# Mutations in a nanobody directed at coenzyme PQQ synthesis protein D

The site on bacterial coenzyme PQQ synthesis protein D posed a problem of mixed chemistry. Its strands and adjoining loops presented aromatic and aliphatic side chains alongside polar and charged ones, so a binder had to cover nonpolar surface while accommodating groups that are costly to remove from water.

Target sequence: MPIRKQGIFVQDIGRETLLYSARERVFHVLNATAKFIWELCDGEHSIEDIEQAVRDNFSMTREYDIAGDVQRTLKFFISKGLLEN

Starting nanobody (VHH, 123 residues): QVQLQESGGGLVQAGSSLRLACAATGSSLSVNFMGWYRQAPGKQRGMVAIISINGSTIYADSVKGRFTISRDNAKNTVYLQMNSLKPEDTATYYCHAAGLEYDGGGRTQVEYWGQGTQVTVSS

A model of the two together, with the target as the first chain:
Amino acid sequence: MPIRKQGIFVQDIGRETLLYSARERVFHVLNATAKFIWELCDGEHSIEDIEQAVRDNFSMTREYDIAGDVQRTLKFFISKGLLEN
Amino acid sequence: QVQLQESGGGLVQAGSSLRLACAATGSSLSVNFMGWYRQAPGKQRGMVAIISINGSTIYADSVKGRFTISRDNAKNTVYLQMNSLKPEDTATYYCHAAGLEYDGGGRTQVEYWGQGTQVTVSS
Repeated sequence: MPIRKQGIFVQDIGRETLLYSARERVFHVLNATAKFIWELCDGEHSIEDIEQAVRDNFSMTREYDIAGDVQRTLKFFISKGLLEN
Repeated sequence: QVQLQESGGGLVQAGSSLRLACAATGSSLSVNFMGWYRQAPGKQRGMVAIISINGSTIYADSVKGRFTISRDNAKNTVYLQMNSLKPEDTATYYCHAAGLEYDGGGRTQVEYWGQGTQVTVSS
């Protein structure tokens, strides 16, 4: 179950969301789907729970691989050191 | 260019309070986060407290409940109120600012550091 690291600021900038890691002093920009996934990285949702939540909240726009998009987004968070593990 | 000017450091006894200030001057329009880092001799520089432009804050665990960061957006100034100071708080305190700048079509991450102000807490 993915868990956000502490010390990450979240700030909305128009339609996008800015993550700021105070430890690394680095910015990351998230679109709406990635922000939604980020908020579910609370240690209480499995990857499957996150996939279902995305499917339930973004279904009108989707002919593409939601599971793949969630996996890519979580890999992005991991690669940037934004998740606990 | 943005310049950061710290003030308020000094030598105090344990249990005392100090208030640091950091004024930002120059082209500081894209500064989203300001705060304080500190470095003691032989240690790496570490985060103390950070405040966003919208007032959200993060503190190092070692200072929670004793230090308070605040921001005056009209003056582009950030304050660190340091209460119940301990000898372990002895360090050079550096003001830090970070943001995104827009230069005709791109976003560039920027950061700025102050010169540092010494805080020494005697037992």

Residues were numbered sequentially along each chain, without an antibody numbering scheme. Every structure described here, and every gain, loss or neutral effect, was a computational estimate rather than a measurement. Each variant was made from and compared with the working design, meaning the best design up to that point.

1. Binder Ile50, a CDR2 residue that lay against target Phe9, was mutated to Tyr. Introducing this mutation brought a decline in predicted binding. The variant could not be placed reliably on the target, so its contacts were unknown, although the aromatic ring may have been too large for the space beside Phe9. Ile50 was retained.

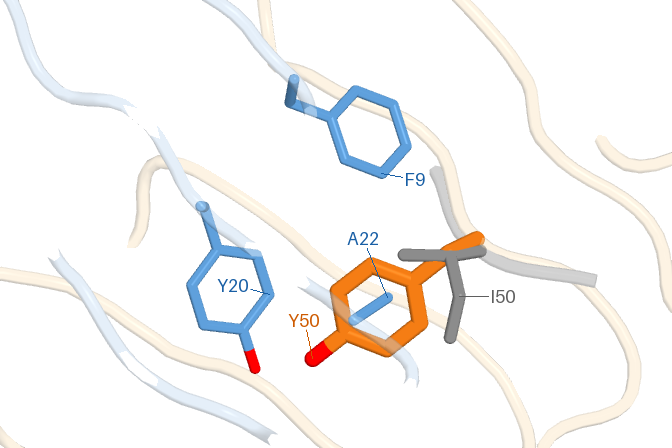
Binder Ile50 to Tyr near target Phe9, Tyr20 and Ala22, with the old side chain in gray, the new one in orange and target residues in blue. Only one of the repeated predictions is pictured each time, with dashes for its possible hydrogen bonds; the text counts only contacts that most of the models share.

2. Binder Asn32 in CDR1, which only grazed target Gln11, was mutated to Leu. The substitution enhanced predicted affinity for the target. Leu32 rested against target Ile13 and Phe27, suggesting that a nonpolar side chain suited this hydrophobic patch better than an amide did. The mutation entered the working design.

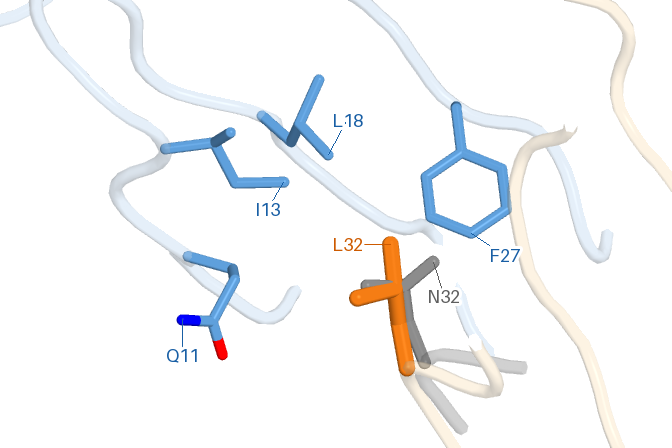
Binder Asn32 to Leu, with target Gln11, Ile13, Leu18 and Phe27.

3. Binder His96 in CDR3, which lay against target Arg25, was mutated to Trp. Modelling suggested that the mutation hindered recognition of the target. Trp96 touched target Tyr20 instead of Arg25, while binder Ile50 gained contact with target Ala22. The larger ring probably could not take the place of histidine beside Arg25, and His96 was kept.

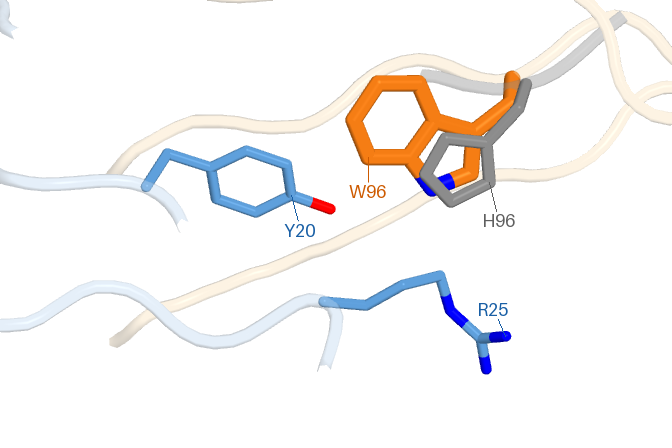
Binder His96 to Trp, with target Tyr20 and Arg25.

4. Binder His96, still beside target Arg25, was next mutated to Tyr. Placed in the working design, this mutation shifted predicted binding unfavorably. Tyr96 kept the Arg25 contact and hydrogen-bonded to target Tyr20, but the nanobody moved on the target. In its framework, Tyr37 lost a hydrogen bond to the backbone of target Ala22, and Trp113 lost contact with Arg25. Both larger rings thus seemed to disturb the arrangement around Arg25, and His96 again stayed.

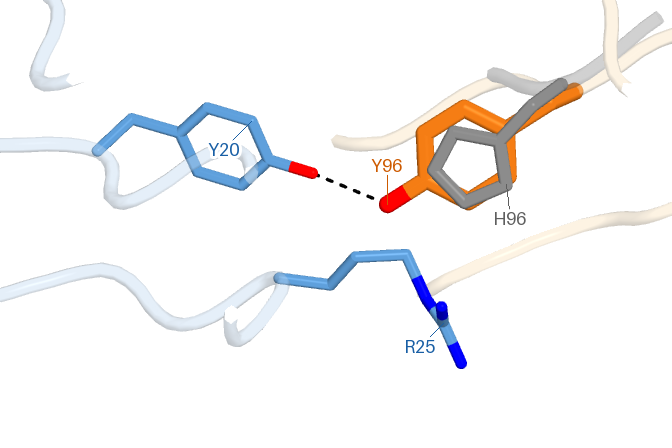
Binder His96 to Tyr, with target Tyr20 and Arg25.

5. Binder Leu32, which contacted target Ile13 and Phe27, was mutated to Phe. The variant was predicted to bind about as strongly as the working design. Phe32 made no persistent contact, but binder Ile50 reached target Ala22, and binder Ile53 and Asn54 reached target Gln11. These gains may have offset the lost packing. Leu32 remained.

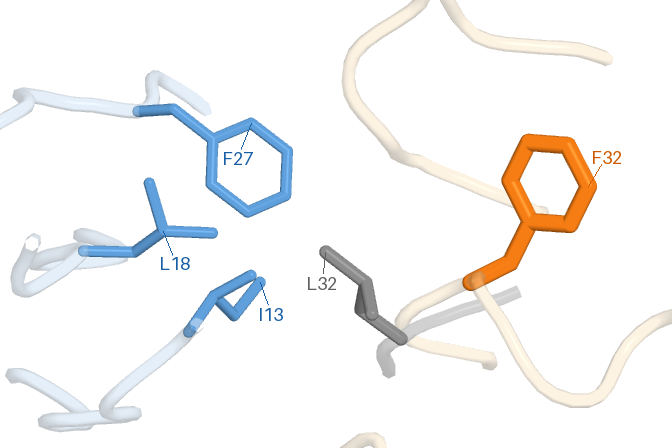
Binder Leu32 to Phe, with target Ile13, Leu18 and Phe27.

6. Binder Gly99 in CDR3, in marginal contact with target Phe27, was mutated to Arg. The variant was computed to bind the target worse. Arg99 made similarly faint contact with Phe27, so the contacts did not explain the decline. Glycine may have permitted a loop shape less accessible to arginine, and it was retained.

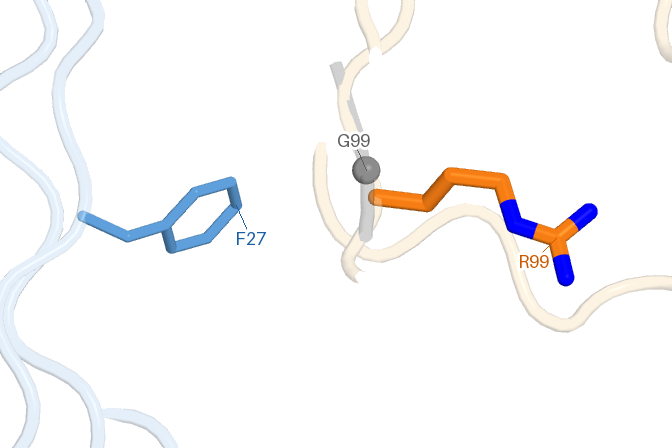
Binder Gly99 to Arg, with target Phe27.

7. Binder Leu100 in CDR3, which sat against target Leu18 and Phe27, was mutated to Val. Introducing the mutation gave an improvement in predicted binding. Val100 kept the same partners, and new hydrogen bonds joined binder Asn54 to target Gln11 and binder Tyr102 to target Glu16. The shorter side chain plausibly preserved the hydrophobic contact while letting polar groups elsewhere approach. Val100 was carried forward.

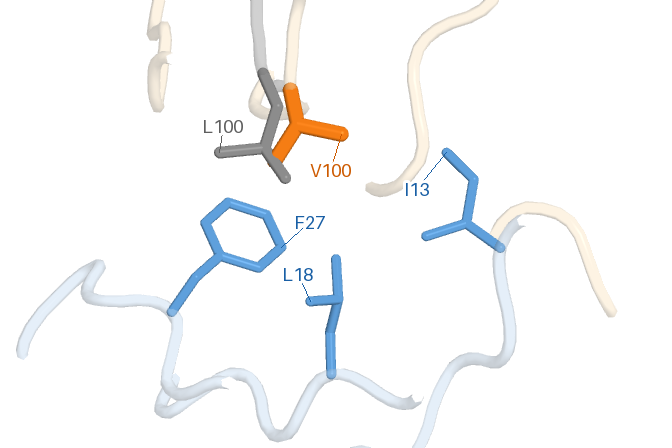
Binder Leu100 to Val, with target Ile13, Leu18 and Phe27.

8. Binder Phe33 in CDR1, which contacted target Phe9, Gln11, Tyr20 and Phe27, was mutated to Tyr. The substitution greatly reduced predicted affinity, and no dependable bound arrangement emerged. Tyrosine differs only by a hydroxyl group, which may have found neither room nor a hydrogen-bonding partner among the target's aromatic rings. Phe33 was kept.

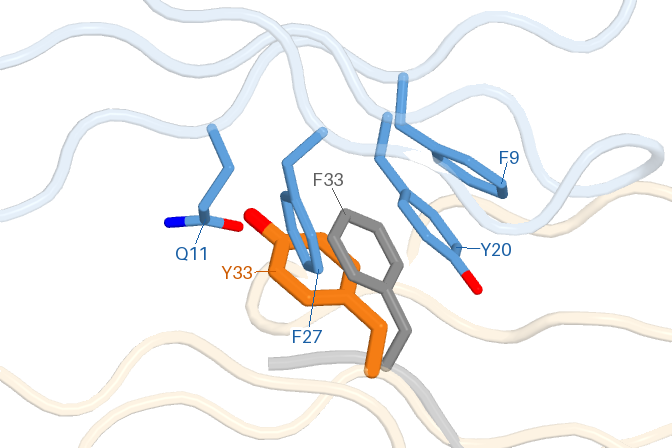
Binder Phe33 to Tyr, laid onto the earlier design's pose, with target Phe9, Gln11, Tyr20 and Phe27.

9. Binder Ile58 in CDR2, which touched target Gly7 and Phe9, was mutated to Tyr. Modelling suggested that this enhanced recognition of the target. Tyr58 preserved those contacts, extended to target Gln6 and hydrogen-bonded to target Arg23. Its reach and polar tip probably suited these target loops, enough to outweigh the loss of binder Ser52's contact with Phe9 and binder Asn54's hydrogen bond to target Gln11. Tyr58 joined the working design.

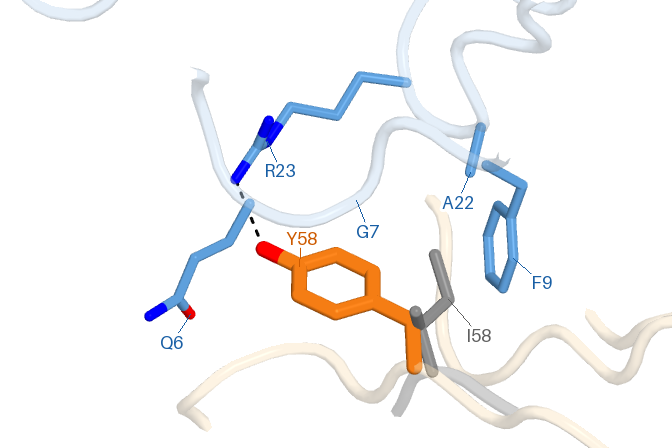
Binder Ile58 to Tyr, with target Gln6, Gly7, Phe9, Ala22 and Arg23.

10. Binder Arg107 in CDR3, which formed a salt bridge with target Glu16 and touched target Val29, was mutated to Leu. In the working design, the mutation left predicted binding about where it was. Leu107 lay against Glu16, and binder Tyr102 lost its hydrogen bond to that residue. The salt bridge apparently offered little net advantage over a nonpolar contact, perhaps because pairing charges requires shedding water. Arg107 stayed.

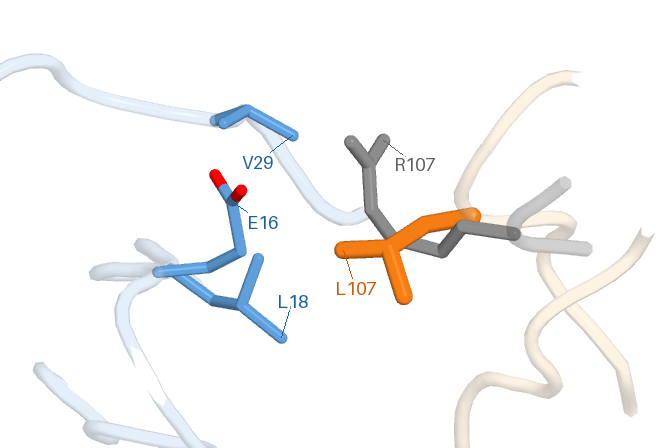
Binder Arg107 to Leu, with target Glu16, Leu18 and Val29.

11. Binder Arg107, with the same contacts to target Glu16 and Val29, was then mutated to Gln. This variant was expected to bind less strongly. Gln107 hydrogen-bonded to Glu16 and did not touch Val29. Since leucine had been tolerated, losing the charge and the Val29 contact could not alone account for the decline. Glutamine may have paid to dehydrate a polar group without the compensation of an ion pair. It was not adopted.

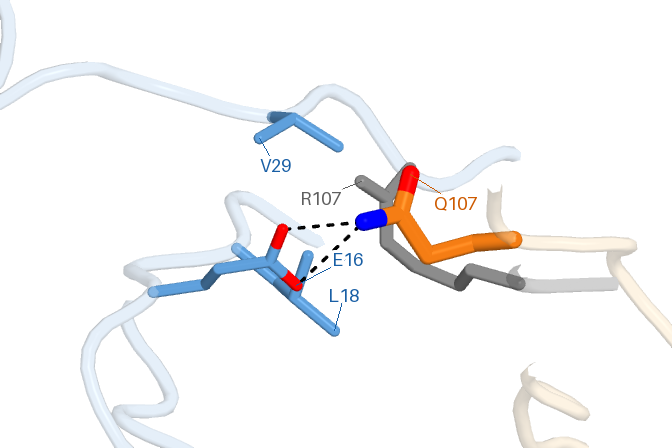
Binder Arg107 to Gln, with target Glu16, Leu18 and Val29.

12. Binder Gly106 in CDR3, which had no consistent contact with the target, was mutated to Phe. The variant was modelled to bind about as well as the working design. The added ring also found no lasting partner, probably because it lay outside the interface. Gly106 was retained.

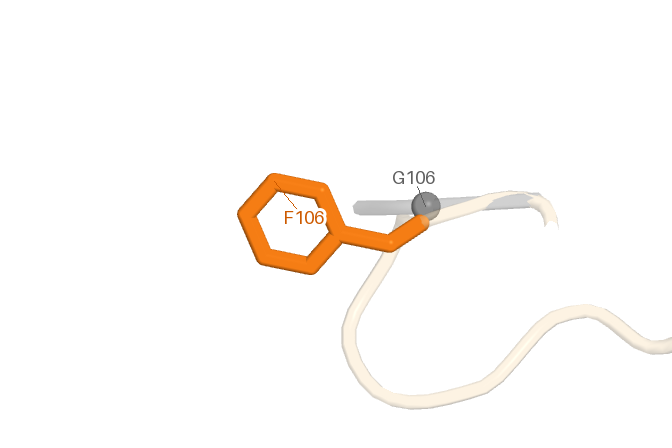
Binder Gly106 to Phe, with no target residue close enough to be drawn.

13. Binder Leu32, by then in contact with target Gln11, Ile13 and Phe27, was mutated to Lys. Introducing lysine produced a decline in computed binding. Lys32 touched only Ile13, and although binder Val100 also gained contact with Ile13, binder Ala98 lost contact with Phe27. Together with the Asn, Leu and Phe results, this suggested that the patch preferred a nonpolar neighbor to a polar or charged one. Leu32 was kept.

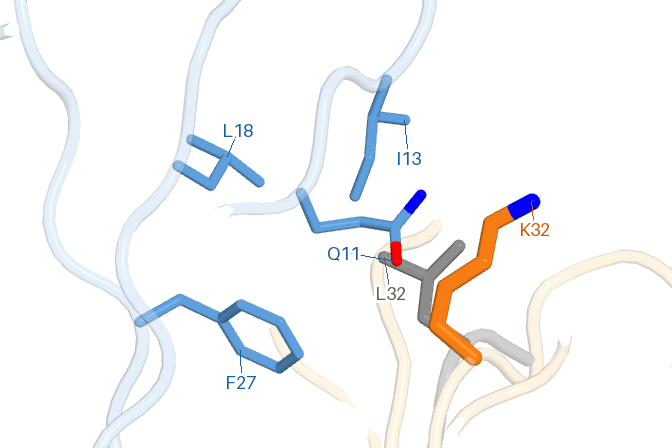
Binder Leu32 to Lys, with target Gln11, Ile13, Leu18 and Phe27.

14. Binder Ile50, which now lay against target Phe9 and Ala22, was mutated to Val. The substitution enhanced modelled affinity. Val50 maintained these contacts, and binder Ser52 regained its contact with Phe9. Removing one carbon probably let CDR2 settle more closely around Phe9, consistent with the poorer result for bulky tyrosine at this position. Val50 was carried forward.

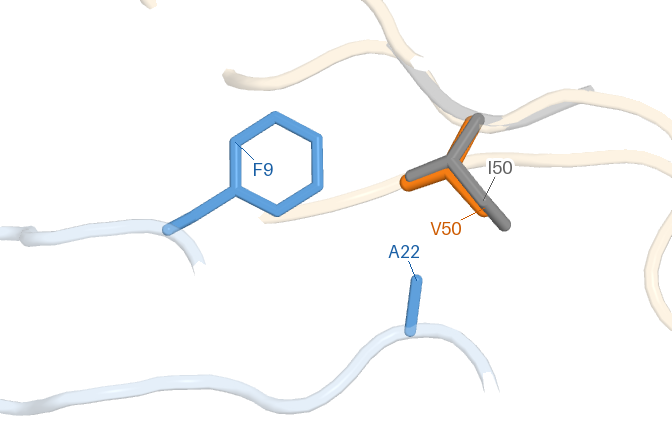
Binder Ile50 to Val, with target Phe9 and Ala22.

15. Binder Arg107 to Leu was tested again, now alongside Val50, with the arginine still paired with target Glu16 and touching target Val29. Modelling suggested that the mutation had little effect on recognition. Leu107 again rested against Glu16, and this time binder Tyr102 lost contact with target Ile13. Nonpolar contact once more appeared to stand in for the salt bridge without improving on it, and Arg107 remained.

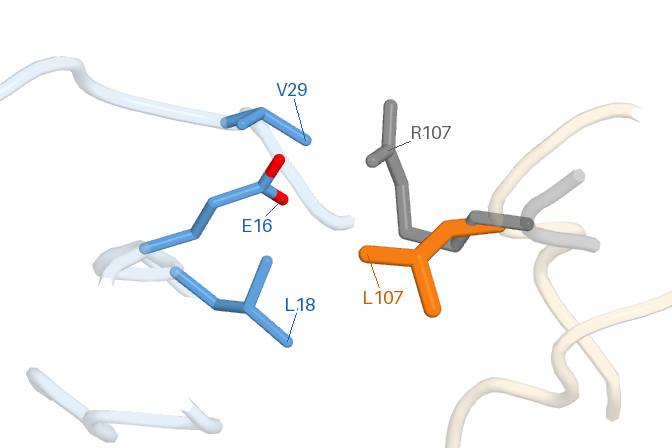
Binder Arg107 to Leu, with target Glu16, Leu18 and Val29.

16. Binder Ser52 in CDR2, which touched target Phe9, was mutated to Leu. Placed in the working design, the mutation shifted predicted binding sharply for the worse. The bound position of the variant was too uncertain for contacts to be assigned. Crowding against Phe9 was a plausible cause, since leucine is much larger than serine. Ser52 was retained.

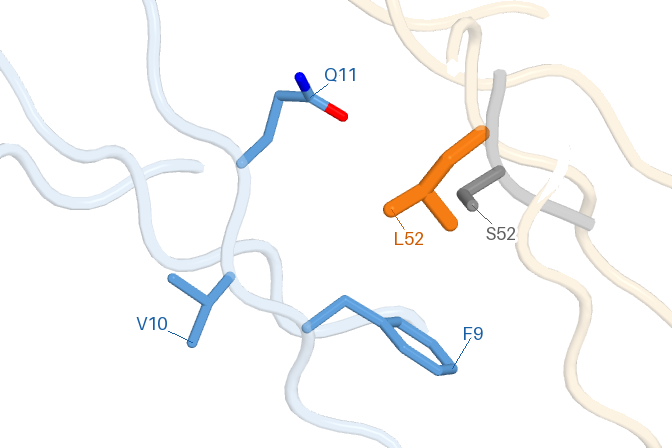
Binder Ser52 to Leu, with target Phe9, Val10 and Gln11.

17. Binder Asp103 in CDR3, which made no sustained contact with the target, was mutated to Ile. The variant was predicted to bind about as strongly as the working design. Ile103 did not engage the target either, which probably explained why exchanging a charge for a nonpolar group mattered little. Asp103 stayed.

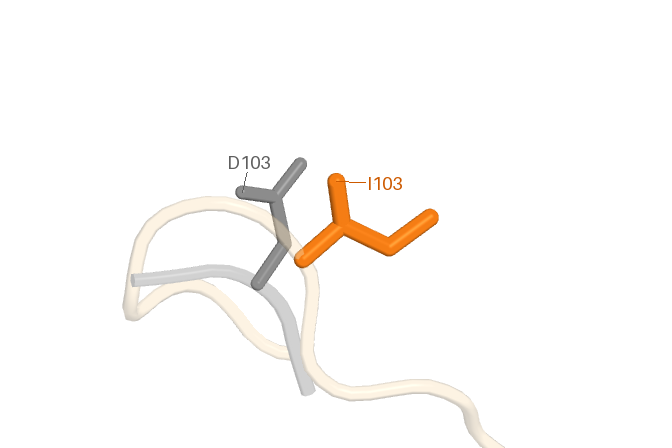
Binder Asp103 to Ile, with no target residue close enough to be drawn.

The best design overall combined Asn32 to Leu, Ile50 to Val, Ile58 to Tyr and Leu100 to Val. Its predicted binding was far better than that of the starting nanobody, and its interface was modelled with confidence.

Final sequence: QVQLQESGGGLVQAGSSLRLACAATGSSLSVLFMGWYRQAPGKQRGMVAVISINGSTYYADSVKGRFTISRDNAKNTVYLQMNSLKPEDTATYYCHAAGVEYDGGGRTQVEYWGQGTQVTVSS

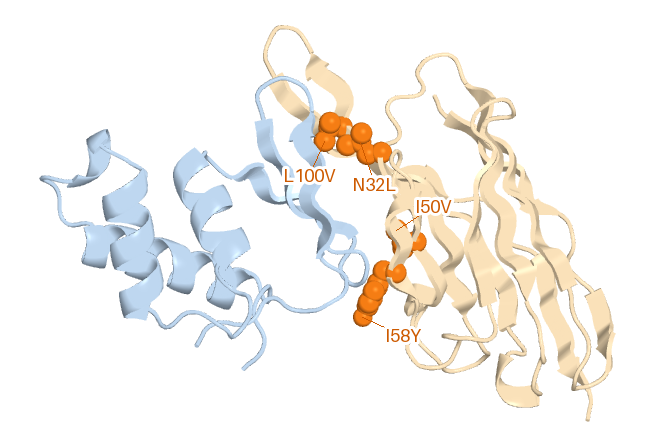
The whole final complex, with the target in pale blue, the binder in pale orange and the side chains that differ from the start as orange spheres.

Taken together, the predictions favored closely fitted nonpolar side chains over the target surface around Phe9, Ile13, Leu18, Tyr20 and Phe27. Binder Phe33 sat among the aromatic rings and was strongly preferred to tyrosine. Binder position 32 did best with a hydrophobic residue, either Leu or Phe, while compact valines were favored at positions 50 and 100 and the small serine at 52. Added bulk helped only at position 58, where tyrosine reached the target loops and hydrogen-bonded to Arg23.

The favored design also preserved the surrounding polar contacts. Binder Tyr37, His96, Glu111 and Trp113 gathered around target Arg25, with Glu111 supplying a salt bridge, and binder Tyr37 and Gln109 hydrogen-bonded to the target backbone. Of these positions, only 96 was varied. Near target Glu16, binder Tyr102 supplied a hydrogen bond, and position 107 accepted Arg or Leu more readily than Gln. The predictions argued against larger side chains at binder positions 50, 52 and 96, a hydroxyl at 33, a polar or charged residue at 32 and arginine at 99, and they showed no benefit from hydrophobic residues at 103 or 106, away from the interface.